Researcher: The target is a helix-hairpin-helix DNA-binding motif class 1 domain-containing protein from unclassified Nitrospirota.

Target sequence: MTLFCLMVFSWFLAAPAGAADQAVSAKTKTEKINLNQATAAEISALPGLGEKKAEAIVAYRTQNGPFASAEDLLKVKGIGEKLLEKIKPMITVEVKGADLPKTAK

Starting nanobody, numbered sequentially: QVQLQESGGGLVQSGGSLRLSCAASRNISDFALIGWYRQAPGNQRELVASIGYNGRETYVDSVKGRFTISRDIAENTVYLQMNSLNPEDTAVYYCKGILIRGGSLLFYWGKGTQVTVSS

Computed backbone of the complex, before any changes:
């Protein structure tokens, strides 16, 4: 009886996966990658973008200033309309990307 | 629900080594990107190293040649081997994962593990 109570107590106090601190470690919400702040590594997480395309995006904004719109990506070599349409819901160019620190790139 | 748990932090003397682990509650090959960030007191959280879906590793310049990121898919764990540590590496180290789900990005962070490098 005592061992059964201890096991039940342990499960009630912790999430099923022994979740000490695990409720803090997972944050589920829809995010966007800010093309004007993100690193090439982060940009390469987008579907259809490899290392070279992500580096080309970073090089473009370094040489030409920040993107004003998602459509400005068409000016980057290797980015066509089909790829842009695929990634457009996952990107932003706005400074309001509060979920990503502006200086954490 | 996705969970990331860091371990392996601690106190180490300058010139020493530590290996950080990030255990994930799901298959780590599903992440579009998984990697390590760090935050020193008073500073912003910064990228340290990451590994992409295809196994591509990236490193910030300040750790190149000293740190190595790796993964063990069978154990659902990502590692950061940190060599030649110096006091400037003192920070809380966080594991971050990015998933793509239904055309949207989902970001996950671990709680962090303290690394302290004494002179």
């Amino acid at each position: 009886m005592t061992l059964f109570c201890l096991m039940v107590f342990s499960w009630f106090l912790a999430a099923p996966a022994g979740a000490a601190d695990q409720a803090v470690s997972a944050k589920t919400k829809t995010e966007k990658i800010n093309l004007n702040q993100a690193t090439a590594a982060e940009i390469s997480a987008l579907p259809g973008l490899g290392e070279k395309k992500a580096e080309a995006i970073v090089a473009y904004r370094t040489q030409n200033g920040p993107f004003a719109s998602a459509e400005d990506l068409l000016k980057v070599k290797g980015i066509g309309e089909k790829l842009l349409e695929k990634i457009k819901p996952m990107i932003t160019v706005e400074v309001k990307g509060a979920d990503l620190p502006k200086t954490a790139k | 629900q996705v969970q990331l748990q860091e371990s392996g932090g601690g106190l180490v003397q300058s010139g020493g080594s530590l290996r950080l682990s990030c255990a994930a509650s799901r298959n780590i090959s599903d992440f579009a990107l998984i990697g390590w960030y760090r935050q020193a007191p008073g500073n912003q959280r910064e990228l340290v190293a990451s590994i992409g879906y295809n196994g591509r590793e990236t490193y910030v310049d300040s750790v190149k040649g000293r740190f190595t990121i790796s993964r063990d898919i069978a154990e659902n764990t990502v590692y950061l081997q940190m060599n030649s540590l110096n006091p400037e590496d003192t920070a809380v180290y966080y594991c971050k994962g990015i998933l793509i789900r239904g055309g949207s990005l989902l970001f996950y962070w671990g709680k962090g593990t303290q690394v302290t490098v004494s002179s």

Modeller: All structures and outcomes here are computed predictions rather than measurements, and real binding may differ.

Researcher: The first round changes binder T to D at position 58 and L to E at position 105. T58 touches target A41, while L105, in CDR3, contacts target E31, K32, I33, L46 and M90 and shares a backbone hydrogen bond with E31. Is this variant predicted to outperform the start?

Modeller: No, it falls far short, with no reliable binding pose. A charge probably suits leucine's largely nonpolar site poorly, though either replacement could be responsible. The start remains our reference.

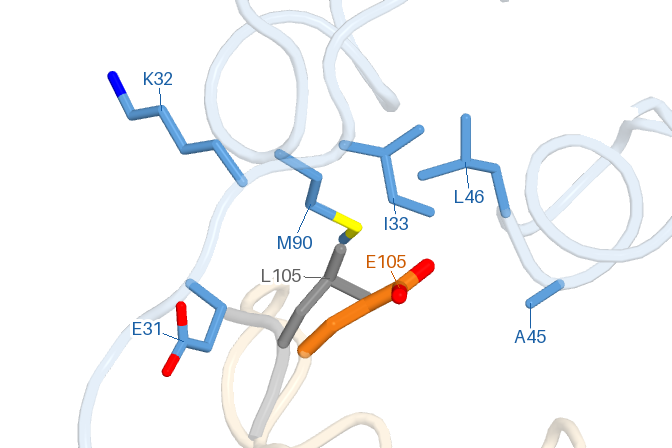
L105E overlaid on the earlier pose near target E31, I33, L46 and M90, with the old side chain gray, the new one orange and target residues blue. These views use one predicted model apiece and draw its polar contacts as dashes; the description keeps to bonds found in a majority of the models.

Researcher: Consider G to H at position 52 in CDR2, where glycine makes no steady target contact. Does it raise, lower or preserve predicted binding?

Modeller: It raises it greatly, and this becomes the reference. In a shifted pose, histidine lies against target A41 and S44, hydrogen bonding to S44 and the backbone of A41. Binder R56 also gains a hydrogen bond to S44. The polar ring probably fills unused space beside this helix.

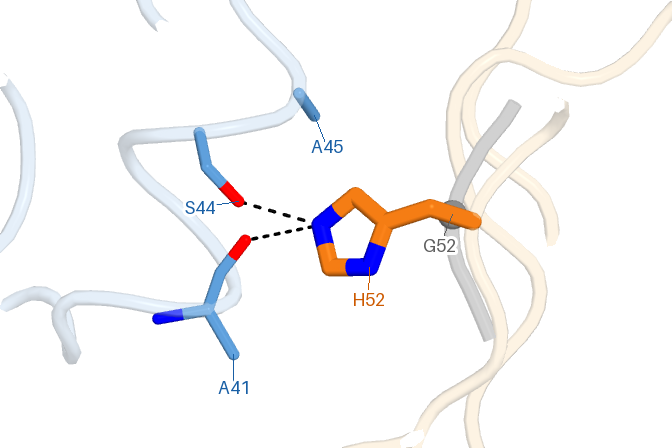
G52H with target A41, S44 and A45.

Researcher: Next come R to K at position 56 and S to T at position 104. R56 bonds to target S44 and lies against E51 in a salt bridge; S104 touches target T30. Is the prediction beneficial, detrimental or neutral?

Modeller: Detrimental. The pose moves, lysine keeps only the salt bridge, and threonine grazes target T30 and M90. Arginine's broader hydrogen bonding may matter, but the replacements are not separated.

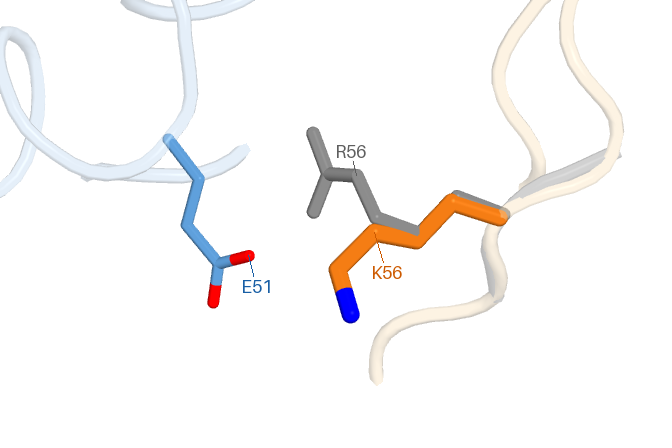
R56K near target E51, with the old binder overlaid on the new pose.

Researcher: Take G to T at position 103 with L to E at position 105. G103 skims target P89 and M90, and L105 occupies the patch around target I33. Should this outperform the reference?

Modeller: No, it is predicted to do far worse, without a dependable pose. Both variants with glutamate at 105 fare badly, suggesting that the patch disfavors charge, although neither isolates it.

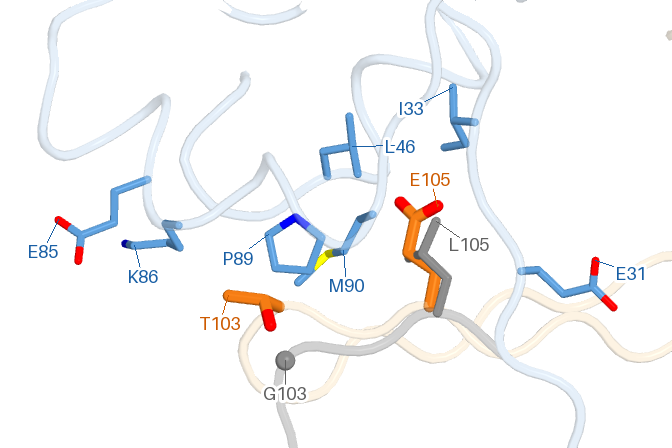
L105E and G103T overlaid on the earlier pose near target I33, L46, P89 and M90.

Researcher: Consider L to I at binder position 33 in CDR1, where leucine rests on target A45. Does expected binding rise, fall or hold?

Modeller: It falls sharply, and no convincing pose emerges. Both residues are hydrophobic and equal in size, so isoleucine's branching next to the backbone is the likely difficulty.

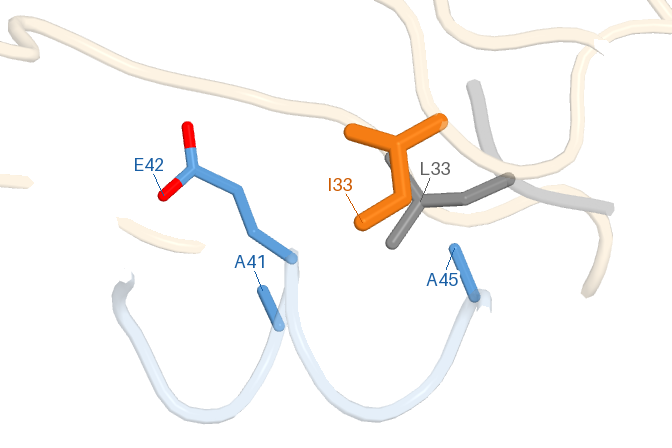
Binder L33I with target A41, E42 and A45.

Researcher: Choose a predicted label for T to S at position 58, which contacts target A41: beneficial, detrimental or neutral.

Modeller: Neutral, so threonine stays. Serine only brushes A41. Binder H52 leaves A41 for the target's S44 backbone, binder L33 loses target A45, and binder L47 gains target E42. These exchanges may roughly cancel.

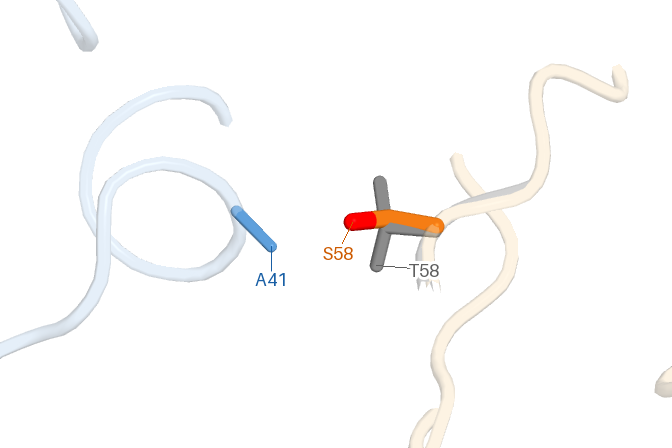
T58S near target A41, with the old binder overlaid on the new pose.

Researcher: This round has L to H at position 33 and F to K at position 107. The old residues touch target A45 and E31, respectively. Is it expected to beat the reference?

Modeller: No, it does much worse and cannot be placed confidently. Losing either hydrophobic side chain could explain that, even though lysine could in principle pair with E31.

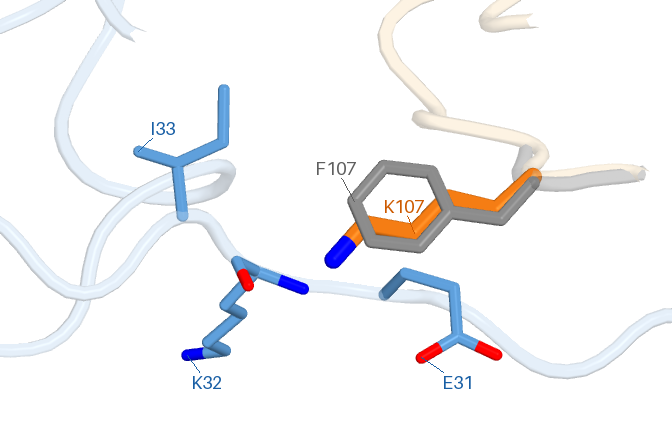
F107K overlaid on the earlier pose near target E31, K32 and I33.

Researcher: Consider L to Q at position 33, on target A45, with G to A at position 103, at the fringe of target P89 and M90. What happens to predicted binding?

Modeller: It drops. Glutamine keeps A45 and hydrogen bonds to the target's A41 backbone, alanine meets P89, and binder Y108 gains target K27. However, binder H52 loses its A41 hydrogen bond and L105 its packing against target E31. The gains apparently fail to offset the losses.

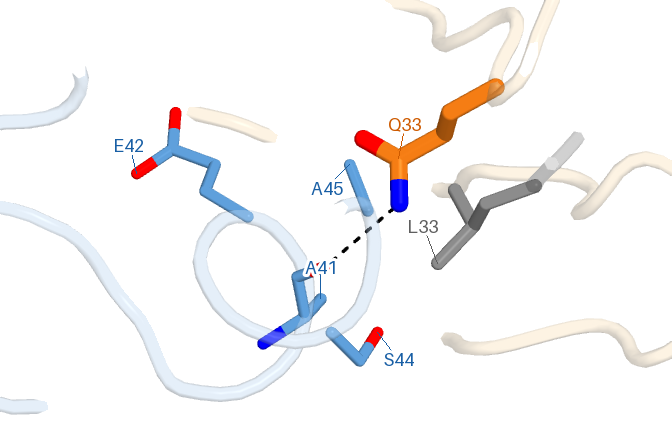
Binder L33Q with target A41, E42, S44 and A45.

Researcher: Which label fits L to N at position 33 alone, again replacing the leucine against target A45?

Modeller: Strongly detrimental in the prediction, with no trustworthy pose. Asparagine branches where leucine does but is polar, so this site seems to need a nonpolar surface as well as a suitable shape.

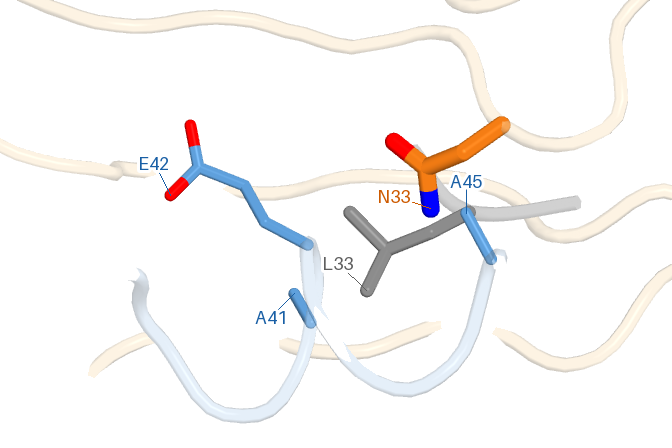
Binder L33N with target A41, E42 and A45.

Researcher: Does G to V at position 103, where glycine hardly reaches target P89 and M90, outperform the reference?

Modeller: No, they are predicted to perform alike, and glycine stays. Valine settles against P89, while binder L105 stops packing against target E31, perhaps an even trade.

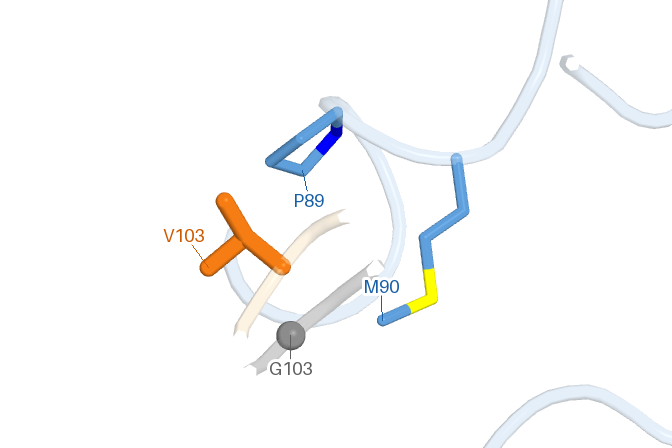
G103V with target P89 and M90.

Researcher: Consider G to W at position 103, beside target P89 and M90, with L to I at position 105, which touches target E31, K32, I33, L46 and M90. Does modelled binding rise, fall or hold?

Modeller: It falls. The pose shifts, and tryptophan still only skims its neighbors. Isoleucine keeps the backbone bond but loses K32 and L46. Binder I100 loses target P47, although binder L33 gains target A41 and F107 gains target I33. A poorer fit at 105 is plausible, but tryptophan's bulk may contribute.

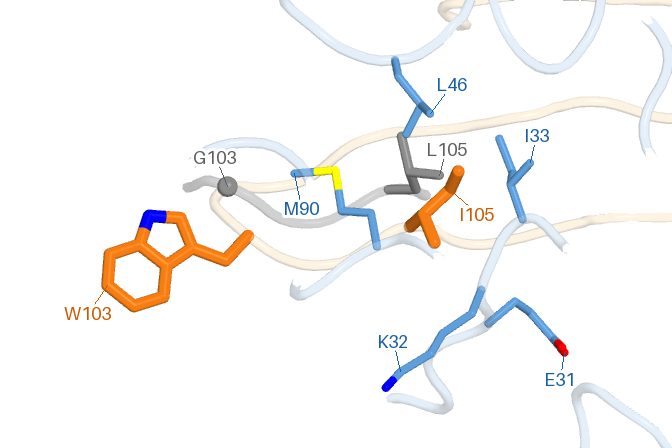
L105I and G103W with target E31, K32, I33, L46 and M90.

Researcher: How would you label F to L at position 107, where the CDR3 ring lies against target E31?

Modeller: Highly detrimental to predicted binding, leaving no well-defined pose. Leucine is also hydrophobic, so the ring's size or flat face probably matters.

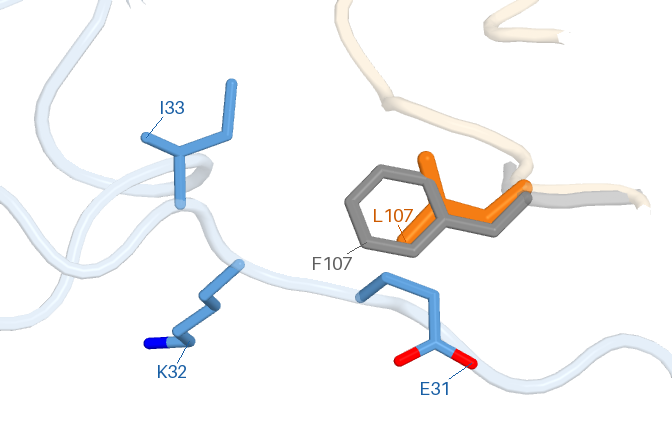
F107L overlaid on the earlier pose near target E31, K32 and I33.

Researcher: Would F to R at position 107, replacing that same ring on target E31, beat the reference?

Modeller: No, its predicted binding is far weaker and its placement uncertain. A charge opposite to that of E31 apparently cannot substitute for the ring, which may also support the loop's shape.

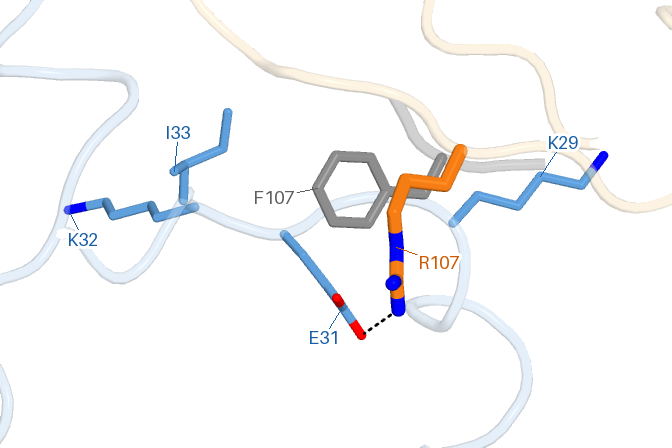
F107R with target K29, E31, K32 and I33.

Researcher: Consider I to F at position 98 with G to S at position 103, both in CDR3. I98 just brushes target A45, as G103 does target P89 and M90. Does the pair raise, lower or preserve expected binding?

Modeller: It raises it, and both enter the reference. Phenylalanine packs against target I33, E42 and A45, while serine remains peripheral. As the pose shifts, binder I100 gains target M90, and H52 gives up target A41 and moves its S44 hydrogen bond to the backbone. The ring probably fills a gap, though serine's share is unknown.

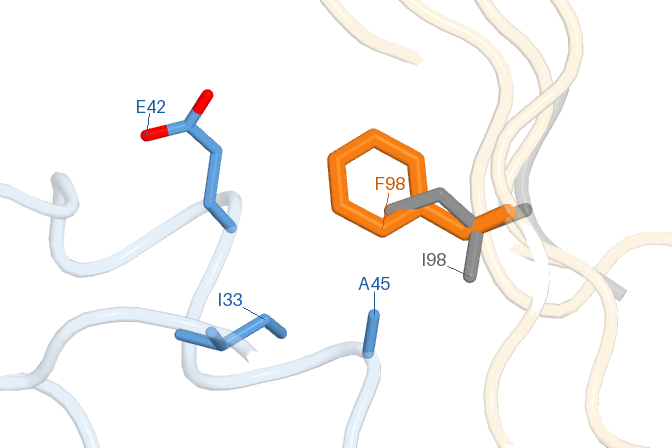
I98F with target I33, E42 and A45.

Researcher: Choose a label for L to I at position 33 with L to F at position 105. The first leucine touches target A45, and the second now touches target E31, K32, I33 and M90.

Modeller: Severely detrimental by prediction, without a credible pose. Isoleucine at 33 is damaging alone in the earlier reference, so this says little about phenylalanine at 105.

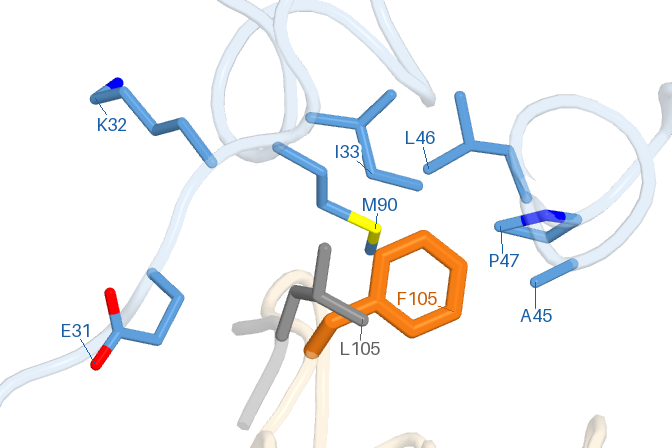
L105F overlaid on the earlier pose near target E31, I33, L46 and M90.

Researcher: Now L to I at position 33 comes with R to K at position 56, whose old side chains contact target A45 and E51, respectively. Does this outperform the reference?

Modeller: No, it is expected to bind far less well. Isoleucine still touches A45 and lysine forms a salt bridge with E51, so the contacts do not explain the loss.

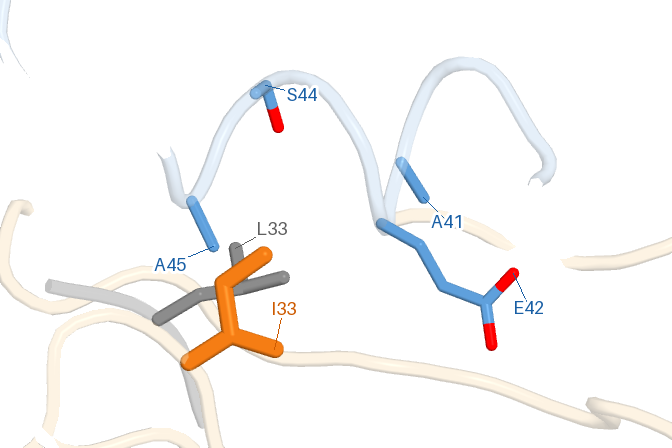
Binder L33I with target A41, E42, S44 and A45.

Researcher: Consider Y to S at position 53 and L to M at position 106. Y53 has no lasting target contact, and L106 lightly skirts target T28 through E31. Where does predicted binding go?

Modeller: Up, and both join the reference. Serine makes no steady contact either, while methionine rests against T28. Its flexible chain may fit this target loop better, but an indirect effect from position 53 remains possible.

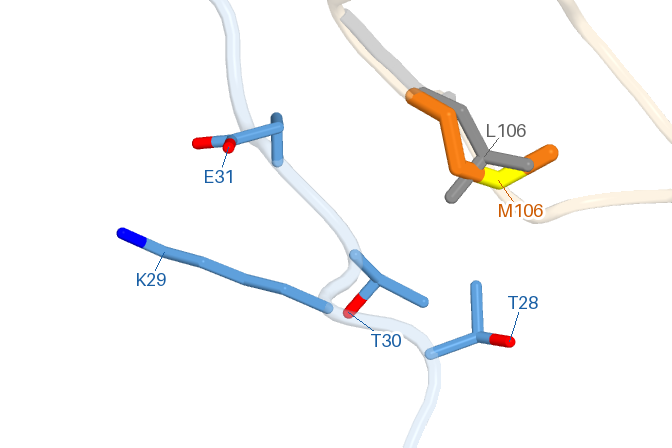
L106M with target T28, K29, T30 and E31.

Researcher: Take F to I at position 98 and M to L at position 106. F98 contacts target I33, E42 and A45, and M106 contacts target T28. Beneficial, detrimental or neutral?

Modeller: Detrimental, as modelled. Both replacements make only glancing contacts. In the shifted pose, binder H52 recovers its earlier bonds to target A41 and S44, but I100 loses target M90 and F107 loses target I33. Reduced packing is the likely cause, with neither position isolated.

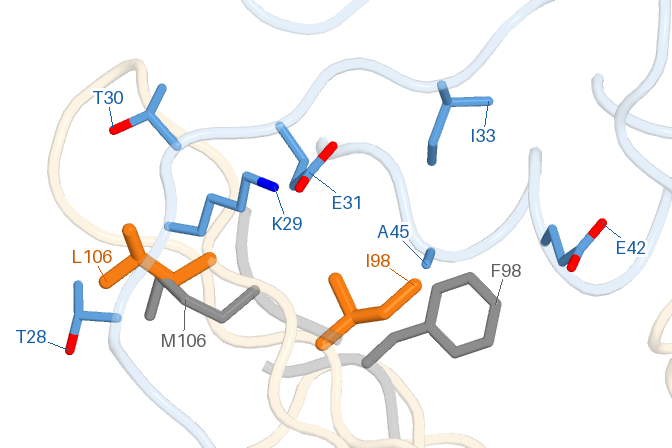
F98I and M106L with target T28, I33, E42 and A45.

Researcher: Which design is best overall?

Modeller: The one carrying G to H at position 52, Y to S at 53, I to F at 98, G to S at 103 and L to M at 106. It has a confidently modelled interface and is predicted to bind far better than the start.

Final sequence: QVQLQESGGGLVQSGGSLRLSCAASRNISDFALIGWYRQAPGNQRELVASIHSNGRETYVDSVKGRFTISRDIAENTVYLQMNSLNPEDTAVYYCKGFLIRGSSLMFYWGKGTQVTVSS

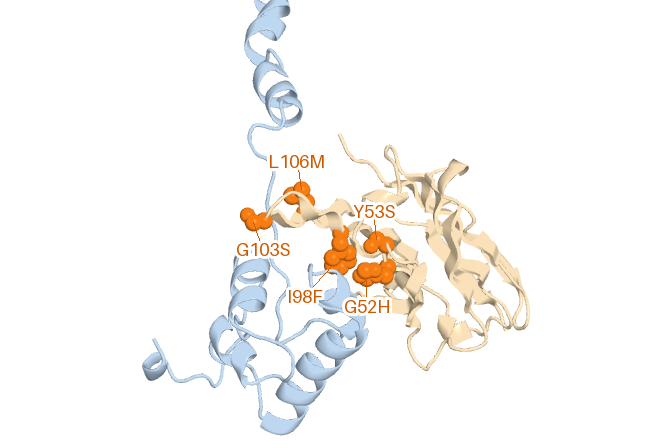
The whole final complex, with the target pale blue, the binder pale orange and side chains that differ from the start as orange spheres.

Researcher: What does this target want from a binder?

Modeller: The predictions favor closely fitted hydrophobic side chains in CDR3. Binder L105 covers target I33 and M90 while pairing with the E31 backbone, F107 lays a ring against target E31 and I33, and F98 spans target I33, E42 and A45. At the edge, flexible M106 reaches target T28.

Along the target helix from A41 to A45, they favor leucine at binder position 33 and a hydrogen-bonding histidine at 52. Binder Y37 adds a hydrogen bond to target E42, and R56 a salt bridge to target E51.

Positions 58 and 103 appear to tolerate modest changes. The predictions argue against isoleucine or polar residues at binder position 33 and against removing the ring at 107. From paired replacements only, they also disfavor glutamate at 105 and lysine at 56.